The binder, a nanobody, covered the face and edge of a β-sheet on an SHSP domain-containing protein from Acidobacteriota, along with the neighbouring loops. Valine, serine and glycine made up the middle of this surface, with charged residues and histidines around the rim.

Target sequence: MAFARWDPIRDLLAIQQRLAQFAPGPTGWVPPVDLHETAEQYILIAEVPGLQRDDLEIRLHDGHLVLSGVRREPPVACEQYHRIERGHGSFSRTFHLPLPVDADRIVADLRDGVLTISCPKSDSVSRRIQVK

Starting binder: QVQLVESGGGLVQPGGSLRLSCVDSRSYLDVLLANWYRQAPGKERELVAALFETGKTHYADSVKGRFTISRDNAKNTVYLQMRDLKPEDTAVYYCNLLFPGEEDGEPWGQGTQVTVSS

Predicted complex (target, then binder):
């Protein structure tokens, strides 16, 4: 009886594919972010080096501030890599804002790879109603 | 159970076309980003196309002008239309959907193989 021929390259590729389906999600990078609160607003500061405005979206959804975007892979054609430490791909960061904010007054500034989002809390005008 | 299923791959000649489909068992798509990634043997998984909730699209430079990402909300399906396929497009293609509050992402599906013969 003849034994089946063994192909270790094919077997390693099959194992790699099986392991890939158990890996955590697709992004190798998410931006570092600080979220600050003052009496009047929330301030989010994100480090997004190399990203342009078109690479980012900011949404307010159900009391959550959502920052999403894409970090491009560098356009480098090379024969081999010696070290890869930078992540790339799509990302999302979601932040709960405990107090309501005025969506019409949210502003975002992208400067030198730092995104700053200012979210003013809603203006609540308290008035005493006089009974006449 | 939540399970992401890619389909539509196959063997094509250079210059050919394929349309990949991605269906998530979650019927109610409220997706921030719909993504297609690919991984060739021995290479890192790379982002090929992304579709923002707003309709804005993003493509890797290597596929720009040839690939189109889209979605059909009535069918809860995300598509990748690939045209003018080249041997370097040979890879396993993976769909990934980012939902609000899922910063770590979802587990990968099995992917769909695309092979472009030289």
């Amino acid at each position: 009886m003849a034994f089946a021929r063994w192909d270790p390259i094919r077997d390693l590729l099959a194992i790699q594919q099986r392991l890939a389906q158990f890996a955590p999600g697709p992004t190798g990078w998410v931006p570092p972010v600080d979220l600050h609160e003052t009496a009047e607003q929330y301030i989010l500061i994100a480090e997004v080096p190399g990203l342009q405005r078109d690479d980012l979206e900011i949404r307010l959804h159900d009391g959550h501030l959502v920052l999403s975007g894409v970090r491009r892979e560098p356009p480098v054609a090379c024969e081999q890599y010696h070290r890869i430490e930078r992540g790339h791909g799509s990302f999302s960061r979601t932040f709960h804002l405990p107090l309501p904010v005025d969506a019409d007054r949210i502003v975002a500034d992208l400067r030198d790879g730092v995104l700053t989002i200012s979210c003013p809390k809603s203006d609540s005008v308290s008035r005493r109603i006089q009974v006449k | 159970q939540v399970q992401l299923v890619e389909s539509g791959g196959g063997l094509v000649q250079p210059g050919g076309s394929l349309r990949l489909s991605c269906v998530d068992s979650r019927s109610y798509l409220d997706v921030l980003l719909a993504n297609w990634y690919r991984q060739a043997p021995g290479k890192e998984r790379e982002l090929v196309a992304a579709l923002f909730e707003t309709g804005k699209t993003h493509y890797a430079d290597s596929v720009k002008g040839r690939f189109t990402i889209s979605r059909d909300n009535a069918k809860n399906t995300v598509y990748l239309q690939m045209r003018d396929l080249k041997p370097e497009d040979t890879a396993v293609y993976y769909c990934n959907l980012l939902f609000p509050g899922e910063e770590d992402g979802e587990p990968w599906g099995q992917g769909t193989q695309v092979t472009v013969s030289s």

Numbering runs sequentially along each chain and follows no antibody scheme. All structures and binding effects here came from prediction, with nothing measured at the bench. Each mutant was built on and compared with the parent sequence, meaning the best design up to that point.

## Glu103Lys/Glu106Ile

In the binder's CDR3, Glu103 formed a salt bridge with target Arg93, while Glu106 only grazed target Gly25. With Glu103Lys/Glu106Ile installed, the nanobody was predicted to be a far inferior binder, and the parent stayed. No reliable pose emerged. Putting a positive charge beside Arg93 was a plausible cause, though the two changes were not separated.

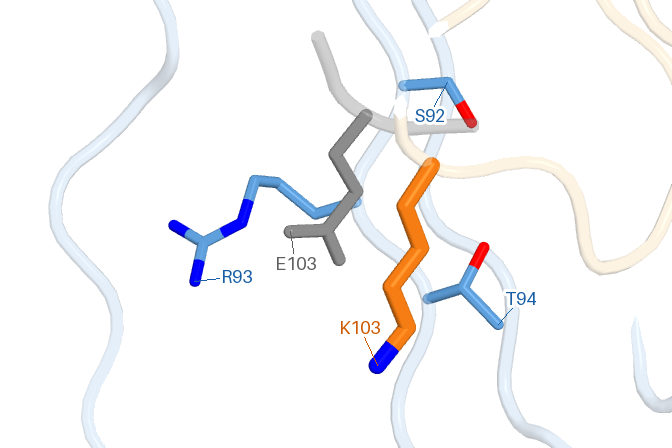
Glu103Lys laid onto the parent's pose, with the old side chain gray, the new one orange, and target Ser92, Arg93 and Thr94 blue. In every panel, a dashed line is a polar contact in that particular model; the text goes by what most predictions agree on, which may be fewer bonds.

## Phe52Tyr/His58Leu

In CDR2, Phe52 lay against target Glu57, Gly69 and Val70, and His58 rested on target Val70 and hydrogen-bonded to Arg72. The verdict on Phe52Tyr/His58Leu was worse predicted binding, so it was dropped. The tyrosine reached the backbone of target Asp55 but left Val70, while the leucine kept the packing without the hydrogen bond. Either loss could have mattered.

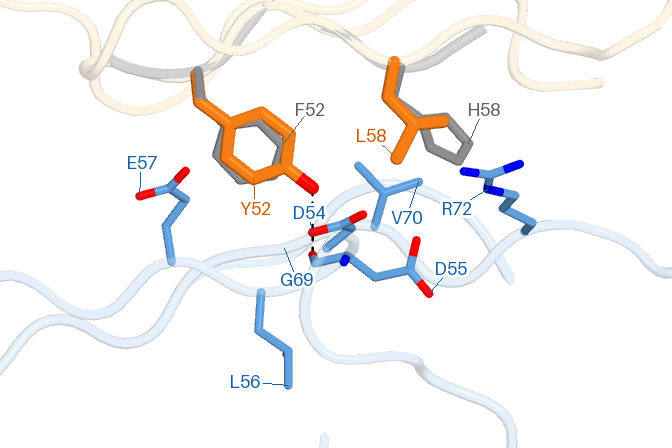
Phe52Tyr/His58Leu beside target Asp55, Glu57, Val70 and Arg72.

## Leu33Met/Gly101Tyr/Glu103Asp

Leu33 in CDR1 scarcely reached the target sheet, the backbone of binder Gly101 bonded to target Thr94, and Glu103 paired with target Arg93. Leu33Met/Gly101Tyr/Glu103Asp on this target was a probable improvement in the model, and it became the parent sequence. The methionine settled onto target Ser68, Gly69 and Ser90, and the tyrosine onto target His64, while the aspartate held no consistent contact. The added packing presumably outweighed the lost polar interactions.

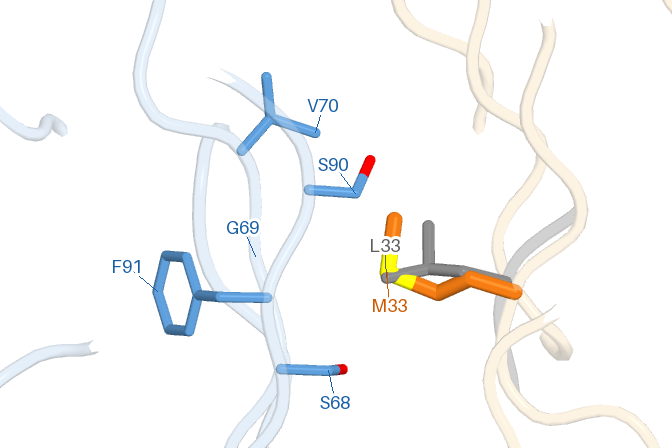
Leu33Met over target Ser68, Gly69 and Ser90.

## Lys56Tyr/His58Asp

Binder Lys56 bonded to the backbone of target Asp54 and Leu56 and formed a salt bridge with Glu57; binder His58 sat on target Val70 and Arg72. When Lys56Tyr/His58Asp was introduced, the predicted complex was far weaker, and neither change was kept. The binder could not be placed with confidence, perhaps because two polar anchors had gone at once.

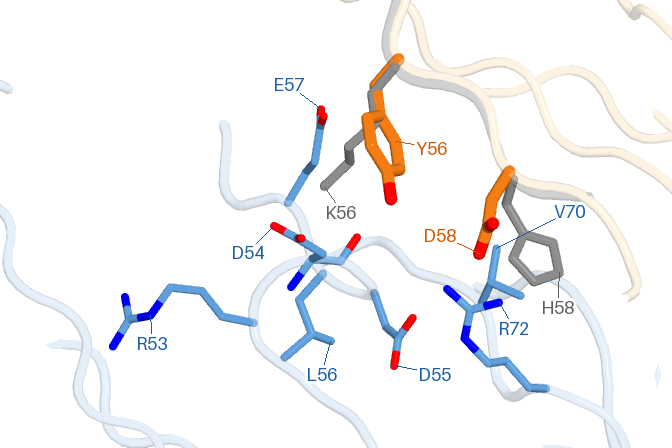
Lys56Tyr/His58Asp laid onto the parent's pose near target Asp54, Glu57 and Arg72.

## Phe52Met/Thr54Val

Binder Phe52 and Thr54 both leaned on target Glu57, the threonine also hydrogen-bonding to it. When it came to Phe52Met/Thr54Val, computed binding got worse, and the parent stood. The methionine touched target Leu56 and Glu57 but not Gly69 or Val70, the valine hardly met Glu57, and binder Lys56 lost its salt bridge. Losing the flat ring, the hydroxyl or both probably loosened this edge.

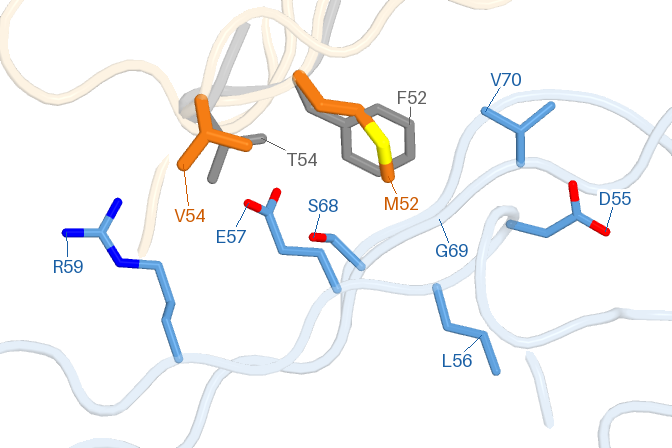
Phe52Met/Thr54Val near target Leu56, Glu57, Gly69 and Val70.

## Ala50Trp/His58Trp

Binder Ala50 brushed target Val70 and Ser90, close to where His58 met target Arg72. With Ala50Trp/His58Trp in place, the model gave a much poorer binder, which was set aside. There was no trustworthy pose to inspect, but two indole rings may simply have been too bulky around Val70.

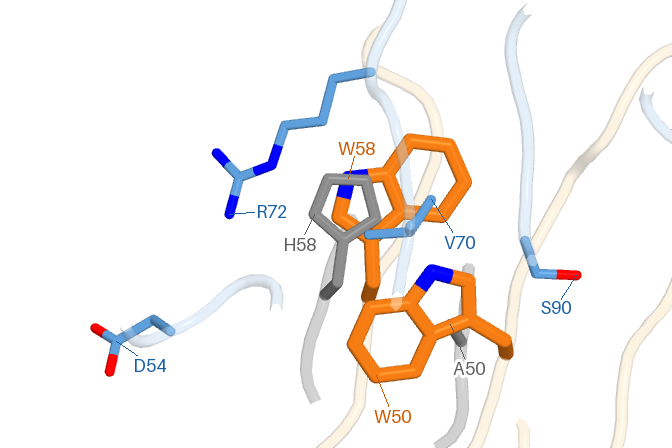
Ala50Trp/His58Trp with target Val70, Arg72 and Ser90.

## Pro100Leu/Glu102Leu

In CDR3, Pro100 touched target His61 and made a backbone hydrogen bond to Thr94, while Glu102 skimmed target Ser92. The story with Pro100Leu/Glu102Leu was about the same predicted binding, so the parent was retained. Leu100 added contact with target Val66 but lost the backbone bond, and Leu102 stayed peripheral. The gains and losses seemed to cancel.

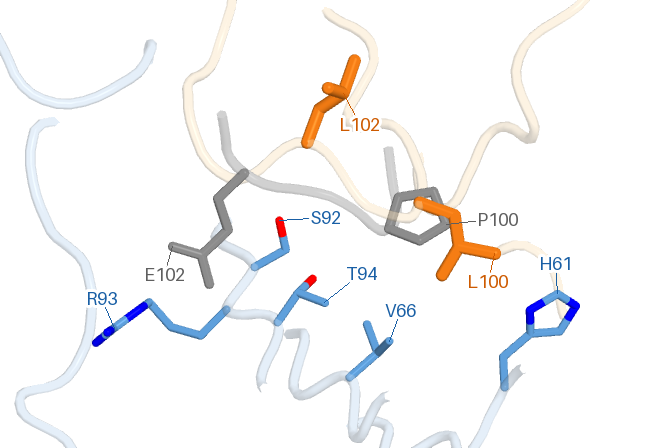
Pro100Leu/Glu102Leu beside target His61, Val66, Ser92 and Thr94.

## Leu32Trp/Glu53Ser/Pro100Tyr

Binder Leu32 covered target Val66 and Ser68, Glu53 lay just within reach of target Arg59 and His61, and Pro100 met target His61 and Thr94. Leu32Trp/Glu53Ser/Pro100Tyr came out of the prediction as a probable impairment and was discarded. The tryptophan hydrogen-bonded to target Ser68 and the serine to target Glu57 and Arg59, but Tyr100 lacked the Thr94 bond and binder Lys56 let go of Glu57. These mixed contacts did not clearly explain the decline.

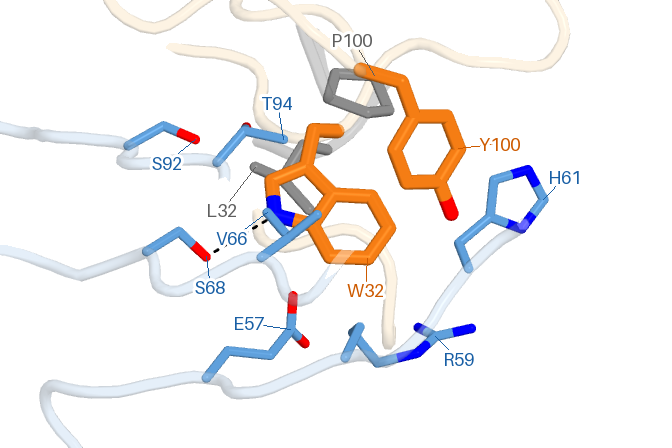
Leu32Trp/Pro100Tyr near target Arg59, His61, Val66 and Ser68.

## Leu32Ile/Phe52Ile/Leu98Ile

Binder Leu32 rested on target Val66 and Ser68, Phe52 on the patch around target Gly69, and Leu98 on target Ser90 and Phe91. Once Leu32Ile/Phe52Ile/Leu98Ile was introduced, the modelled complex was much weaker, and the parent remained. No dependable pose was found. Isoleucine branches close to the backbone, so it may have fitted poorly at one or more sites despite being hydrophobic.

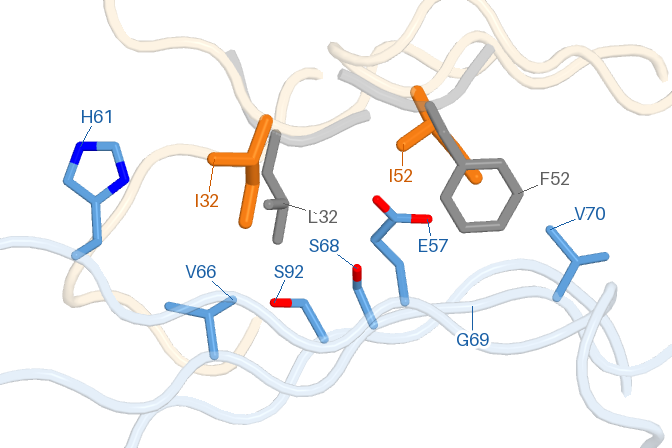
Leu32Ile/Phe52Ile with target Glu57, Val66, Gly69 and Val70.

## Asp30Ile/Leu98Asn

Binder Asp30 had no lasting partner, whereas Leu98 lay on target Ser90 and Phe91. As for Asp30Ile/Leu98Asn, predicted binding got better, and both changes entered the parent sequence. The isoleucine found target His61 and the asparagine target Ser92. Binder Tyr37 and Thr54 gained hydrogen bonds to target Ser90 and Glu57, respectively, although binder Lys56 lost its salt bridge. This suggested a favorable resettling of the interface, attributable to neither change alone.

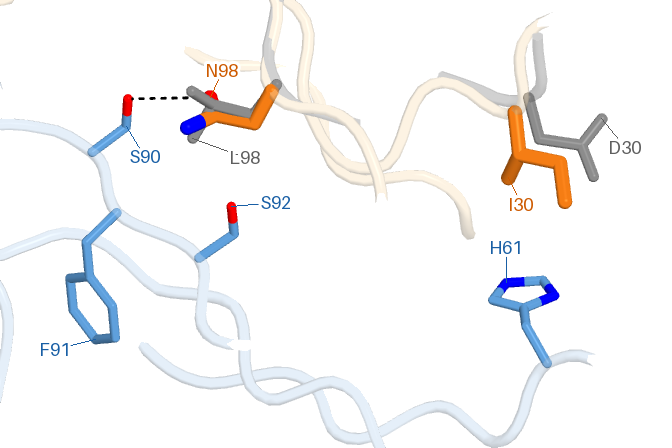
Asp30Ile/Leu98Asn near target His61, Ser90 and Ser92, with the old binder laid onto the new pose.

## Asn35Tyr/His58Trp

Binder Asn35 hydrogen-bonded to target Ser90, as His58 did to target Arg72. Carrying Asn35Tyr/His58Trp, the nanobody was expected to be a far worse binder and went no further. Its placement was uncertain, but larger rings could have crowded both sites and broken those bonds.

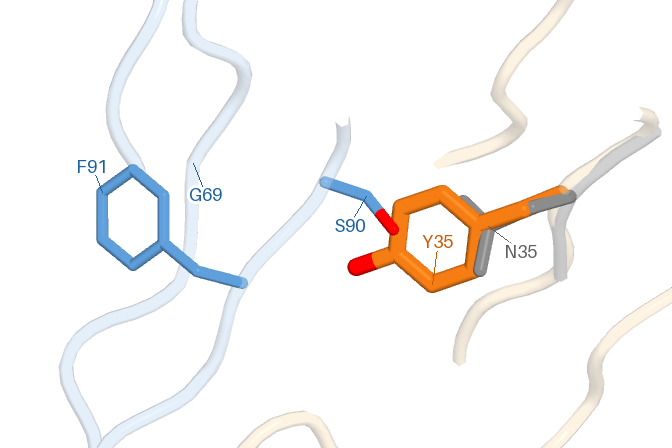
Asn35Tyr laid onto the parent's pose by target Gly69, Ser90 and Phe91.

## Phe52Asp/Asn98Arg/Asp103Ser

In this parent, Phe52 covered target Glu57 and Ser68 through Val70, Asn98 touched target Ser92, and Asp103 now paired with target Arg93 and bonded to the Thr94 backbone. The upshot for Phe52Asp/Asn98Arg/Asp103Ser was much worse predicted binding, leaving the parent unchanged. Without a credible pose the cause was uncertain, but an acid facing target Glu57 and the removal of Arg93's partner both looked unfavorable.

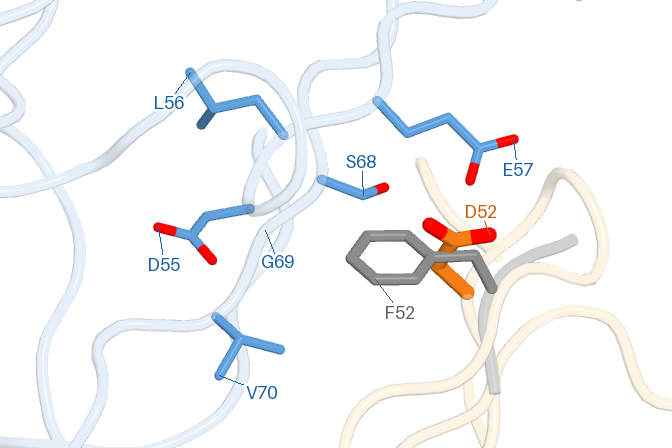
Phe52Asp laid onto the parent's pose against target Glu57, Gly69 and Val70.

## Lys56Arg/Tyr101Arg/Pro107Leu

Binder Lys56 held the backbone of target Asp54 and Leu56, Tyr101 leaned on target His64, and Pro107 had no regular contact. Lys56Arg/Tyr101Arg/Pro107Leu was computed to be a probable wash and was not adopted. Arg56 added a salt bridge to target Glu57, Arg101 left His64, and Leu107 remained uninvolved. A gain in one loop may have offset a loss in the other.

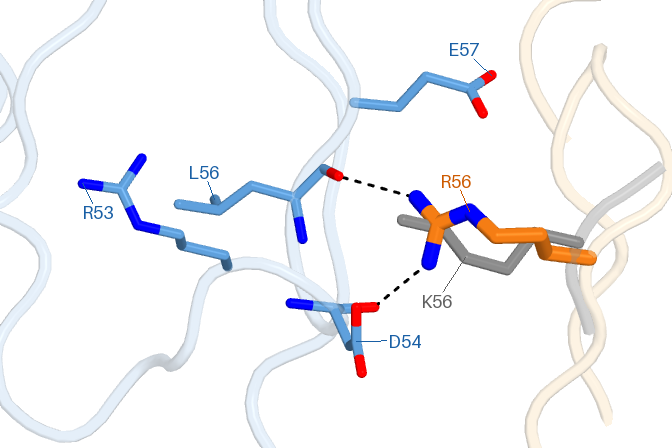
Lys56Arg beside target Asp54, Leu56 and Glu57.

## Leu32His/Thr54Gly/Tyr101Leu

Binder Leu32 touched target Val66, Thr54 engaged target Glu57 and Arg59, and Tyr101 met target His64. When Leu32His/Thr54Gly/Tyr101Leu went in, the predicted complex was weaker, and the parent was kept. The histidine and leucine preserved the old contacts, but the glycine retained only a backbone bond to Glu57. The missing threonine side chain was therefore the likeliest cause.

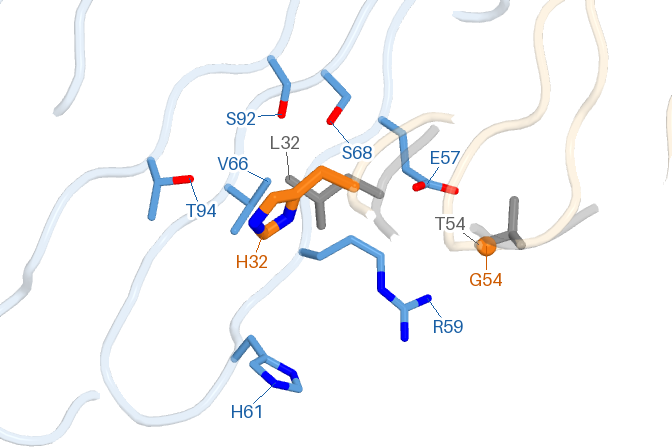
Leu32His/Thr54Gly near target Glu57, Arg59 and Val66.

## Leu32Thr/Lys56Arg

Binder Leu32 still sat on target Val66, and Lys56 bonded to the target backbone at Asp54 and Leu56. In the case of Leu32Thr/Lys56Arg, modelled binding improved, and both changes were kept. The threonine stayed on Val66 and the arginine again paired with target Glu57, while binder Pro100 and Tyr101 picked up target His61 and Asp62, respectively. The salt bridge may have paid off with Tyr101 present, though the smaller residue at 32 could also have helped.

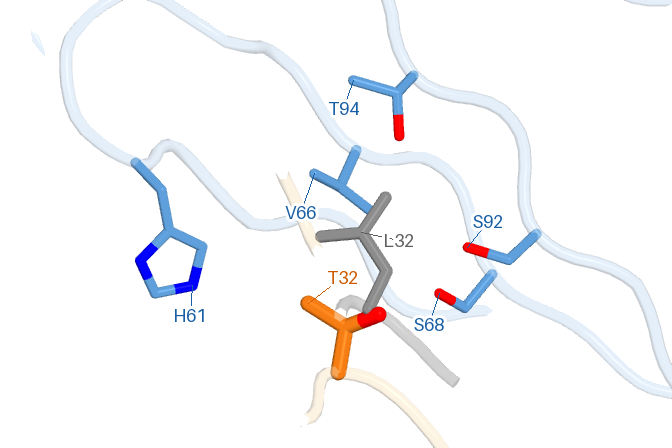
Leu32Thr among target His61, Val66 and Ser68.

## The best design and what the target favored

That mutant was the best overall, with a confidently modelled interface and far better predicted binding than the start. It carried Asp30Ile/Leu32Thr/Leu33Met/Lys56Arg/Leu98Asn/Gly101Tyr/Glu103Asp.

Final binder: QVQLVESGGGLVQPGGSLRLSCVDSRSYLIVTMANWYRQAPGKERELVAALFETGRTHYADSVKGRFTISRDNAKNTVYLQMRDLKPEDTAVYYCNLNFPYEDDGEPWGQGTQVTVSS

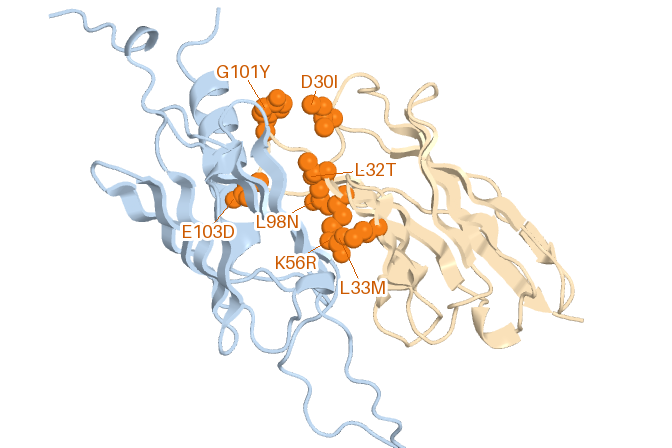
The final complex, with the target pale blue, the binder pale orange and side chains that differ from the start as orange spheres.

The predictions favored a CDR2 with phenylalanine at 52 over target Gly69, a threonine hydroxyl at 54 and a positive side chain at 56 toward target Glu57, and histidine at 58 against target Val70 and Arg72. Binder Glu53 complemented target Arg59. Every mutant that altered 52, 54 or 58 fared worse, although none carried just one change.

Over the sheet, the preferred binder had methionine at 33, compact polar residues at 32 and 98, and Asn35 and Tyr37 bonding to target Ser90. At the rim, Ile30, Pro100 and Tyr101 covered the patch around target His61 and His64, and an acid at 103 faced target Arg93.

The predictions argued against combinations that put bulky rings at binder positions 35, 50 or 58, removed the ring at 52 or the hydroxyl at 54, or placed an acid at 52 or a base at 103. Added hydrophobicity alone was no guide on this surface, where shape and polar partners appeared to matter more.